Antibody variants against the B5 domain of a phenylalanine–tRNA ligase

The target was the B5 domain of the phenylalanine–tRNA ligase beta subunit from Streptococcus thermophilus.

Target sequence: TEPVQVSTSLDYVNVRLGTELTFADIEDVFAKLGFGLTGDADRFTVSVPRRRWDISIQADLVEEIARIYGYEKLPT

Starting antibody Fv, numbered sequentially along its heavy (H:) and light (L:) chains: VH: QITLKESGPTLVKPTQTLTLTCTFSGFSLSTGGIEASWIRQPPGKALEWLASIIVMDRKSYNPSLKSRLTVTKDTSKNQVVLTMTNMDPVDTATYYCARMENNALAYWGQGTLVTVSS VL: DIQMTQSPSSLSTSVGDRVTITCRASQDVKFFLAWYQQKPGKAPKLLIYDADSLQSGVASRFSGSGSGTDFTFTISSLQPEDVATYFCQQSLSLPTTFGQGTKLEIK

Here is the predicted structure of the unmutated complex.
Amino acid sequence: TEPVQVSTSLDYVNVRLGTELTFADIEDVFAKLGFGLTGDADRFTVSVPRRRWDISIQADLVEEIARIYGYEKLPT
Amino acid sequence: QITLKESGPTLVKPTQTLTLTCTFSGFSLSTGGIEASWIRQPPGKALEWLASIIVMDRKSYNPSLKSRLTVTKDTSKNQVVLTMTNMDPVDTATYYCARMENNALAYWGQGTLVTVSS
Amino acid sequence: DIQMTQSPSSLSTSVGDRVTITCRASQDVKFFLAWYQQKPGKAPKLLIYDADSLQSGVASRFSGSGSGTDFTFTISSLQPEDVATYFCQQSLSLPTTFGQGTKLEIK
Repeated sequence: TEPVQVSTSLDYVNVRLGTELTFADIEDVFAKLGFGLTGDADRFTVSVPRRRWDISIQADLVEEIARIYGYEKLPT
Repeated sequence: QITLKESGPTLVKPTQTLTLTCTFSGFSLSTGGIEASWIRQPPGKALEWLASIIVMDRKSYNPSLKSRLTVTKDTSKNQVVLTMTNMDPVDTATYYCARMENNALAYWGQGTLVTVSS
Repeated sequence: DIQMTQSPSSLSTSVGDRVTITCRASQDVKFFLAWYQQKPGKAPKLLIYDADSLQSGVASRFSGSGSGTDFTFTISSLQPEDVATYFCQQSLSLPTTFGQGTKLEIK
């Protein structure tokens, strides 16, 4: 039925991943996933299809961003 | 209802290694996205963040203490463990574990006072 | 590291008074600012997150405002149970850092 809306910020993502992603990088990730995206770097909201029951909080968005961006590209 | 409880020794001699365990109840650490932190508070002083386990089991440490700290997660026991080496009397403090929600530490354990003395 | 400086360091007021405590960050922390209450011998309790959002289960007399480097915490009408130390925390950058605290007492 209706998608789940999950919000976070670019700062939250970059601090957890140790990266310097831009909002354009975030847009690219969710475009590749086919998820809706609204907002900006300070706060963005992702429309998550119900088939992805594993994505419900902002930490889940960070994991998806990491997977699509590439785990091998993350600093240790 | 989510609760956290610290356990470990209350008295440690200088140079010894401190091991503290935080046990979570009412919630499973096997659920992804859980962020747990260790924070300490010397008597009468400000809180100091020590270490966190964050998304994807990545770890972060206070740079001033990084060489002395190790944090690990044991999902089968629903526990997070902090190890701090080479203890010194200045490390005497109440040690807390906490869980982050909404960019803030929403759940705290009761804390355990660790005294470092000969 | 981002230093968090609170003012005043202590405060003695009467029940029913409006209490204001400020927190200043040495660098811009945007809205990543939280306020905690800590009673003697107890763990901190989260009151305000994201600068101005009230934590679930927290009385409405508590509020927060501000962004960037200057933040304010307010108790609209002090109650006897509000005697505690209050402190702020920035969570924008690592290490996350805490203010030194403001001790609130009743006359």

All structures and mutation effects were computational predictions, not measurements.

The first variant combined H:M56F and H:S60A in CDR-H2. H:Met56 lay against target Glu63, Ala66 and Tyr71, while H:Ser60 had no consistent partner. Were the binder to take on both mutations, the predicted result would be weaker binding. H:Phe56 added target Leu17, but H:Arg58 lost its hydrogen bond to the target's Arg16 backbone. The ring may have disturbed its neighbors, although neither mutation was isolated here.

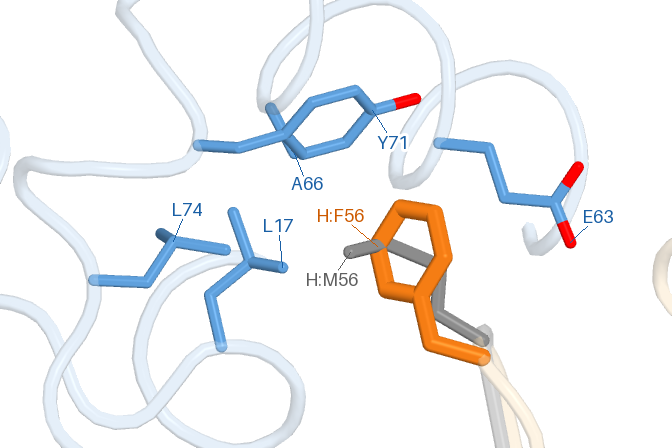
H:M56F near target Leu17, Glu63, Ala66 and Tyr71, with the old side chain gray, the new one orange and target residues blue. Dashes in these pictures mark polar contacts in a single prediction; the text goes by what most predictions agree on, which may be fewer bonds.

Next came H:G32E with L:L92I. H:Gly32 in CDR-H1 grazed target Ile57 and Asp60, and L:Leu92 in CDR-L3 rested on target Asp11. Against this variant, the parent held a large advantage in predicted binding. The complex could not be modelled reliably. Glutamate might repel Asp60, or isoleucine's branch near the backbone might fit poorly.

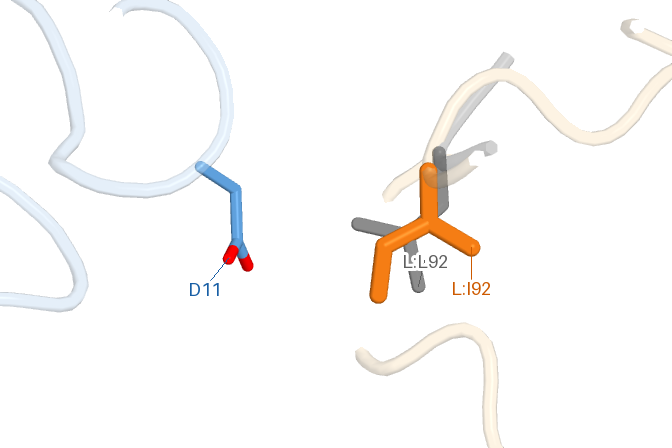
L:L92I beside target Asp11.

H:G32Y was paired with H:R58Y, replacing that glycine and a CDR-H2 arginine that hydrogen-bonded to the target backbone at Arg16, Leu17 and Pro75. Modelling suggested that the pair might render the binder far less potent at binding. No dependable placement emerged. Crowding at the glycine's position and loss of the arginine's bonds were both plausible causes.

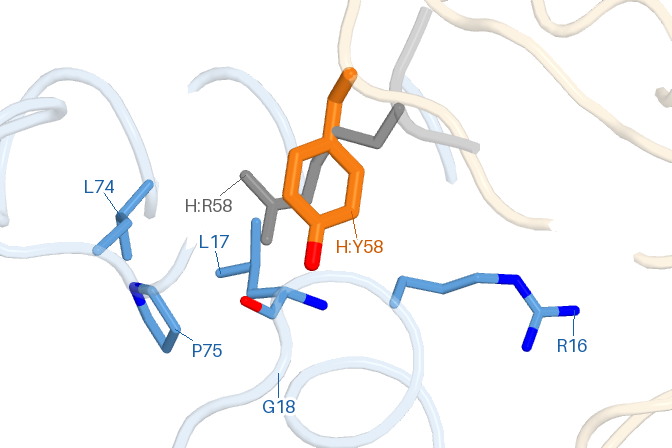
H:R58Y near target Arg16, Leu17 and Pro75.

H:R58F changed only that arginine, which also leaned on target Leu17. This variant's predicted affinity was far lower than the parent's, and its binding geometry was uncertain. Phenylalanine's side chain cannot donate hydrogen bonds to backbone carbonyls, so those bonds probably mattered more than bulk.

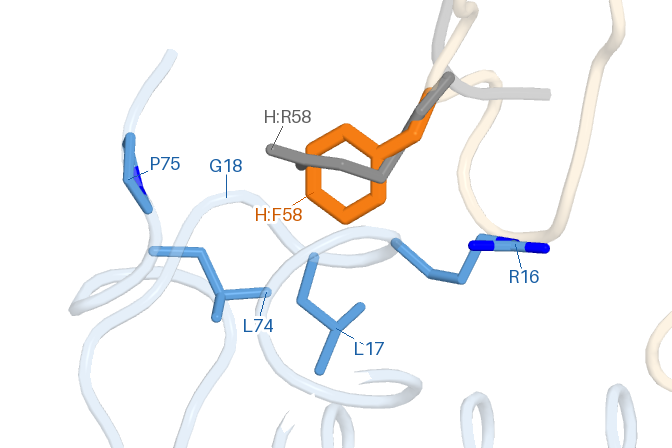
H:R58F near target Arg16, Leu17 and Pro75.

L:F31W and L:F32W enlarged adjacent CDR-L1 rings. L:Phe31 brushed target Asp42, and L:Phe32 sat against target Asp11. Carrying both, the binder was about unchanged in predicted binding, and the parent stayed. L:Trp31 settled against Asp42, while L:Trp32 reached target Tyr12 as well as Asp11. More aromatic surface apparently offered little on this acidic patch.

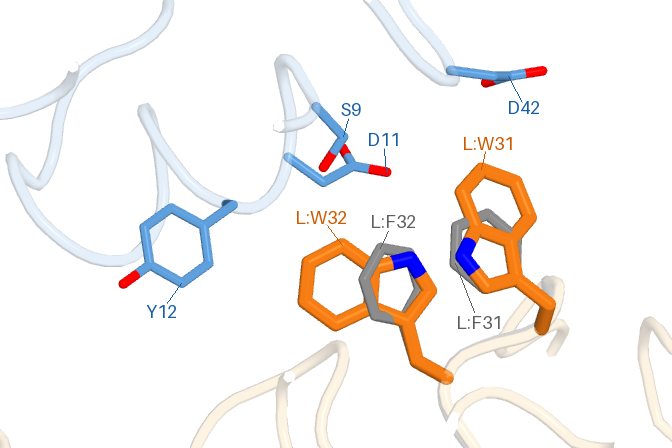
L:F31W and L:F32W with target Ser9, Asp11, Tyr12 and Asp42.

L:F32H put a smaller, polar ring where phenylalanine met target Asp11. Were the binder to adopt it, the expected result would be improved binding, so this variant became the parent. L:His32 kept the packing and hydrogen-bonded to Asp11, plausibly suiting a carboxylate better than a nonpolar ring did. Elsewhere, H:Asn103 gained contact with target Tyr12 and a hydrogen bond to target Arg16.

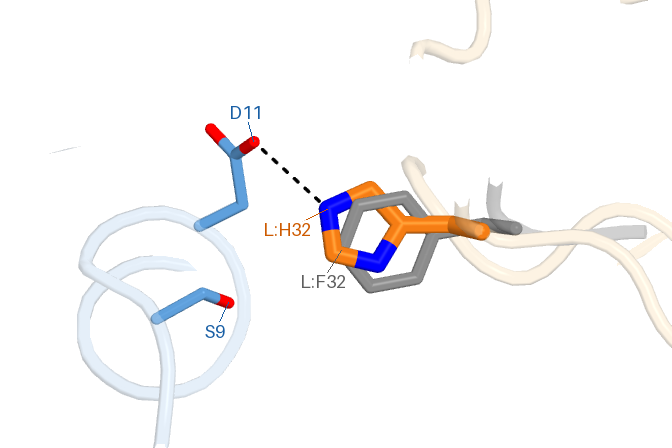
L:F32H beside target Ser9 and Asp11.

H:M56F was then tried alone, replacing the methionine against target Glu63, Ala66 and Tyr71. In predicted binding, the advantage went to the parent. The ring reached target Leu17, but H:Val55 lost target Val62 and Glu63, and L:Leu94 lost target Val15. A rigid ring may have fitted this helical surface less well than flexible methionine.

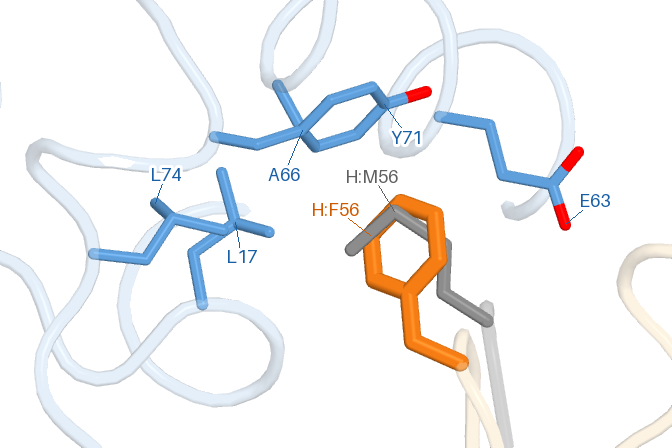
H:M56F among target Leu17, Glu63, Ala66 and Tyr71.

H:S60A and L:S53K, the latter in CDR-L2, replaced serines without lasting target contacts. Together they were predicted to render the binder more potent at binding, and both were kept. H:Ala60 still had no partner, L:Lys53 lay near the like-charged target Arg43, and L:His32 lost its packing against target Asp11. These contacts did not explain the gain.

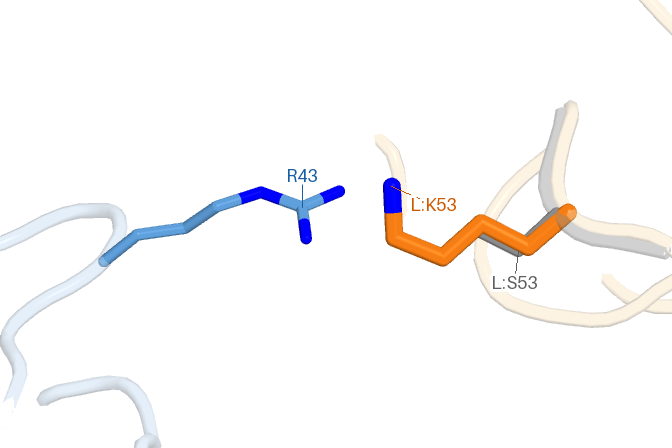
L:S53K near target Arg43.

L:K30E came with L:L92F. L:Lys30 in CDR-L1 formed salt bridges with target Asp11 and Asp42, and L:Leu92 also touched Asp11. The variant's computed affinity was far below the parent's, and no trustworthy arrangement was found. Reversing the charge probably turned attraction into repulsion, though the phenylalanine could also have contributed.

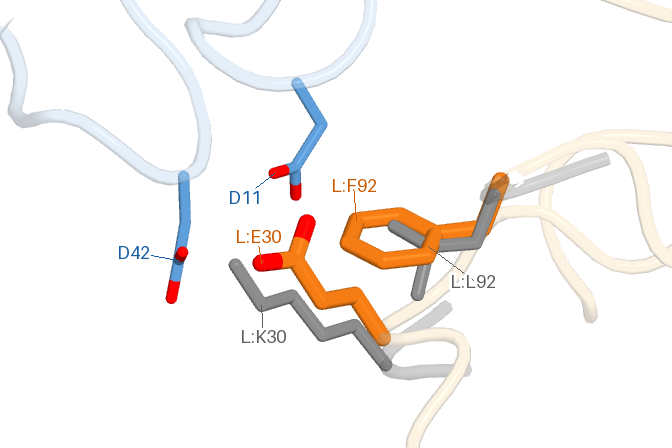
L:K30E and L:L92F laid onto the parent's pose, beside target Asp11 and Asp42.

H:M56F was next combined with the reversion L:H32F. In this parent, H:Met56 contacted target Glu63 and Ala66, while L:His32 only skimmed target Ser9 and Asp11. Carrying both mutations, the binder was greatly impaired in predicted binding. H:Phe56 added target Leu17 and Tyr71, and L:Phe32 met target Ser9 and Tyr12. However, H:Arg58 lost its bond to the target's Arg16 backbone and H:Asn103 left Tyr12, so the new packing may have displaced more useful interactions.

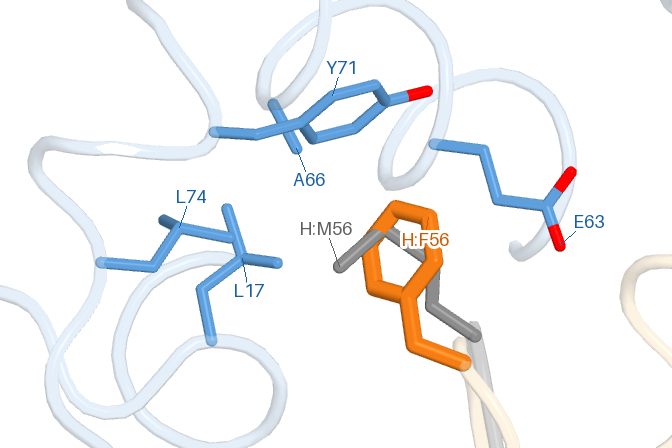
H:M56F with target Leu17, Glu63, Ala66 and Tyr71.

H:G32L and L:F31I replaced the glycine near target Ile57 and Asp60 and the ring now resting on target Asp42. Were the binder to acquire both, a large loss of binding would be expected. H:Leu32 made only glancing contacts, L:Ile31 lost Asp42, and H:Val55 lost target Glu63. Either added heavy-chain bulk or lost light-chain packing could have been responsible.

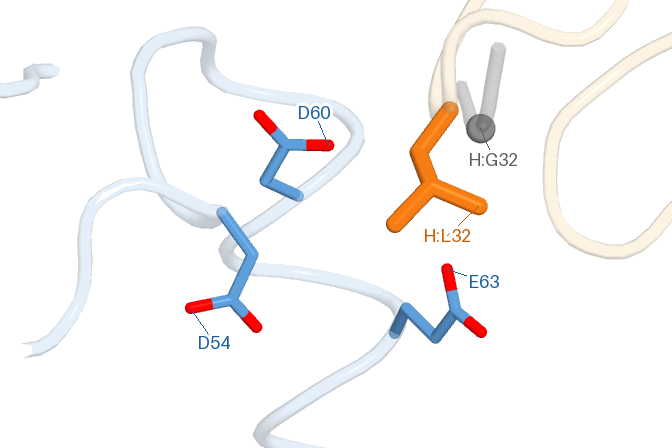
H:G32L near target Asp54, Asp60 and Glu63.

H:M56F was tested alone on this parent, where the methionine touched target Glu63 and Ala66. The comparison of predicted binding favored the parent. Phenylalanine added target Leu17 and Tyr71 with no evident loss elsewhere, so the contacts alone did not account for the decline.

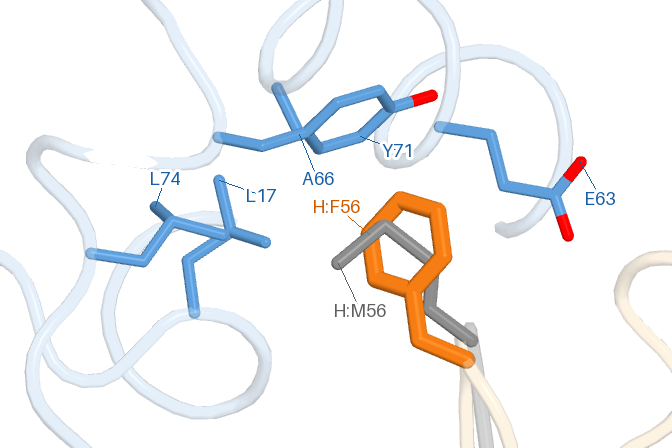
H:M56F beside target Leu17, Glu63, Ala66 and Tyr71.

L:Q55A shortened a CDR-L2 glutamine that had no regular contact with the target. It was predicted to leave the binder about equally potent at binding and was not kept. Alanine found no partner either, consistent with a position outside the interface.

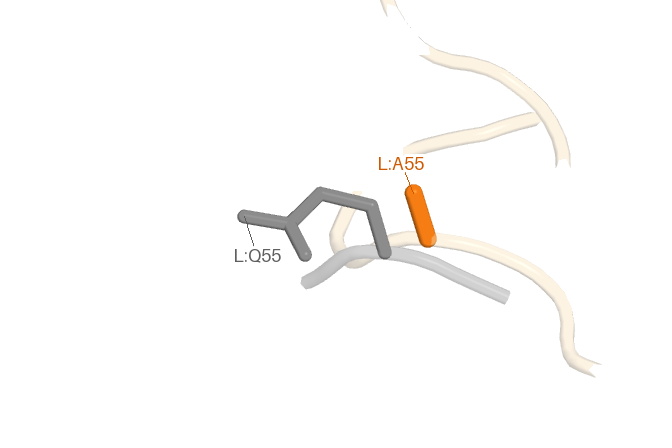
L:Q55A, with no target residue close enough to draw.

H:G32A and H:N103E changed the glycine near target Ile57 and Asp60 and the CDR-H3 asparagine that touched target Tyr12 and hydrogen-bonded to target Arg16. This variant's predicted affinity was higher than the parent's, and both mutations were carried forward. H:Ala32 remained at the fringe of the contact, while H:Glu103 kept Tyr12 but lost the hydrogen bond. Negative charge near Arg16 may have helped, but this comparison could not separate the mutations.

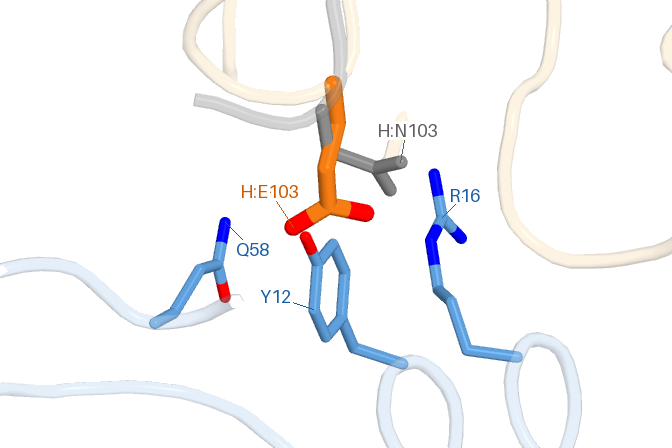
H:N103E with target Tyr12, Arg16 and Gln58.

L:L92F alone replaced the leucine lying against target Asp11. Carrying it, the binder was severely impaired in modelled binding. L:Phe92 still met Asp11, and L:His32 even regained a hydrogen bond there, leaving no clear explanation in the contacts. The site may have preferred leucine's shape.

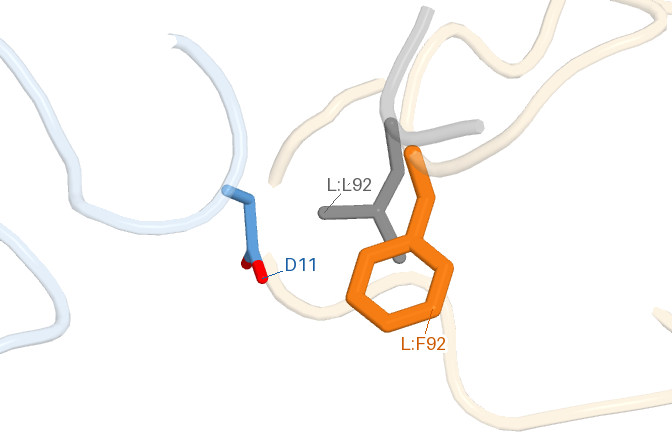
L:L92F beside target Asp11.

H:E103N reverted the glutamate against target Tyr12 while retaining H:Ala32. Were the binder to take asparagine back, the predicted result would be weaker binding. H:Asn103 kept Tyr12 and recovered its hydrogen bond to target Arg16. This isolated a benefit from glutamate, whose longer-range attraction to Arg16 perhaps outweighed a neutral hydrogen bond.

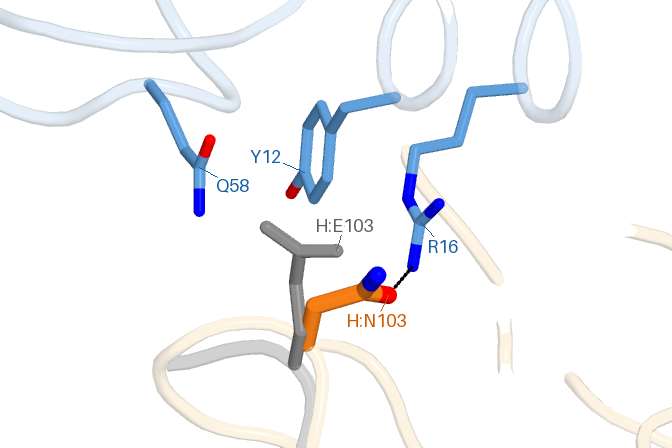
H:E103N with target Tyr12, Arg16 and Gln58.

H:M56F was applied to the updated parent, whose methionine lay against target Glu63, Ala66 and Tyr71. In computed binding, the parent had a large advantage. The ring again added target Leu17, and the H:Gly33 backbone bonded to Glu63. Those gains did not explain the drop, though it agreed with a preference for a flexible side chain here.

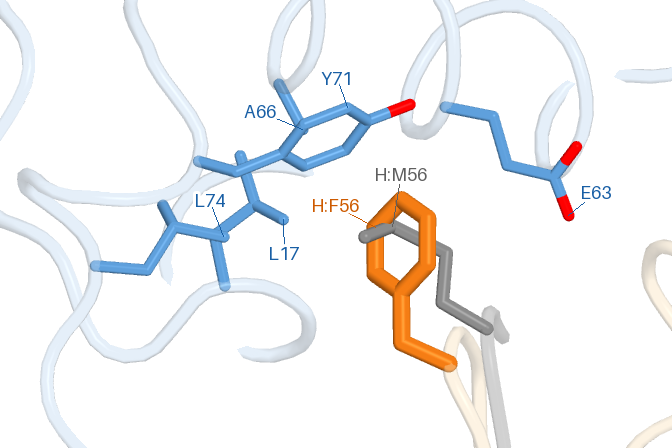
H:M56F near target Leu17, Glu63, Ala66 and Tyr71.

The best design carried H:G32A, H:S60A, H:N103E, L:F32H and L:S53K. It was predicted to bind far better than the starting antibody, with moderate confidence in its modelled interface.

Final sequence: VH: QITLKESGPTLVKPTQTLTLTCTFSGFSLSTAGIEASWIRQPPGKALEWLASIIVMDRKAYNPSLKSRLTVTKDTSKNQVVLTMTNMDPVDTATYYCARMENEALAYWGQGTLVTVSS VL: DIQMTQSPSSLSTSVGDRVTITCRASQDVKFHLAWYQQKPGKAPKLLIYDADKLQSGVASRFSGSGSGTDFTFTISSLQPEDVATYFCQQSLSLPTTFGQGTKLEIK

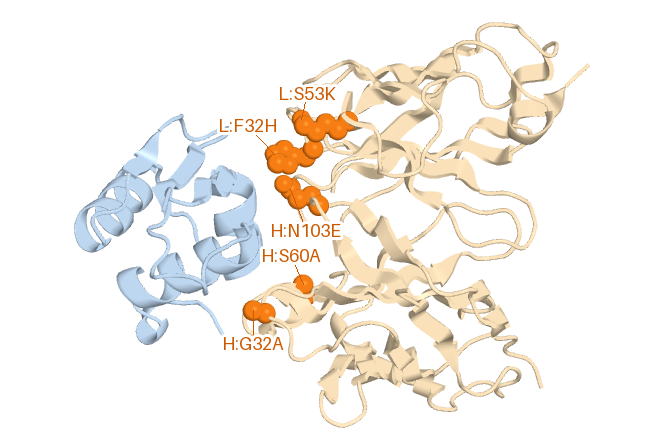
The final complex, with the target pale blue, the binder pale orange and side chains that differ from the start as orange spheres.

Overall, the predictions favored a binder that matched the target's charges and exposed backbone. Around target Arg16, that meant arginine at H:58 for backbone hydrogen bonds and glutamate at H:103, against target Tyr12. At target Asp11 and Asp42, they favored leucine at L:92, polar histidine at L:32 and probably a positive charge at L:30, which was changed only in a pair. Against target Glu63, Ala66 and Tyr71, they favored methionine at H:56. The salt bridge from H:Glu35 to Arg16 and the nonpolar packing of H:Ile54, H:Val55 and L:Leu94 also supported the interface, but were never varied.

The predictions disfavored phenylalanine at H:56, H:58 and L:92, even where it added contacts. Residues larger than alanine at H:32 also looked risky, although each was tried alongside another mutation.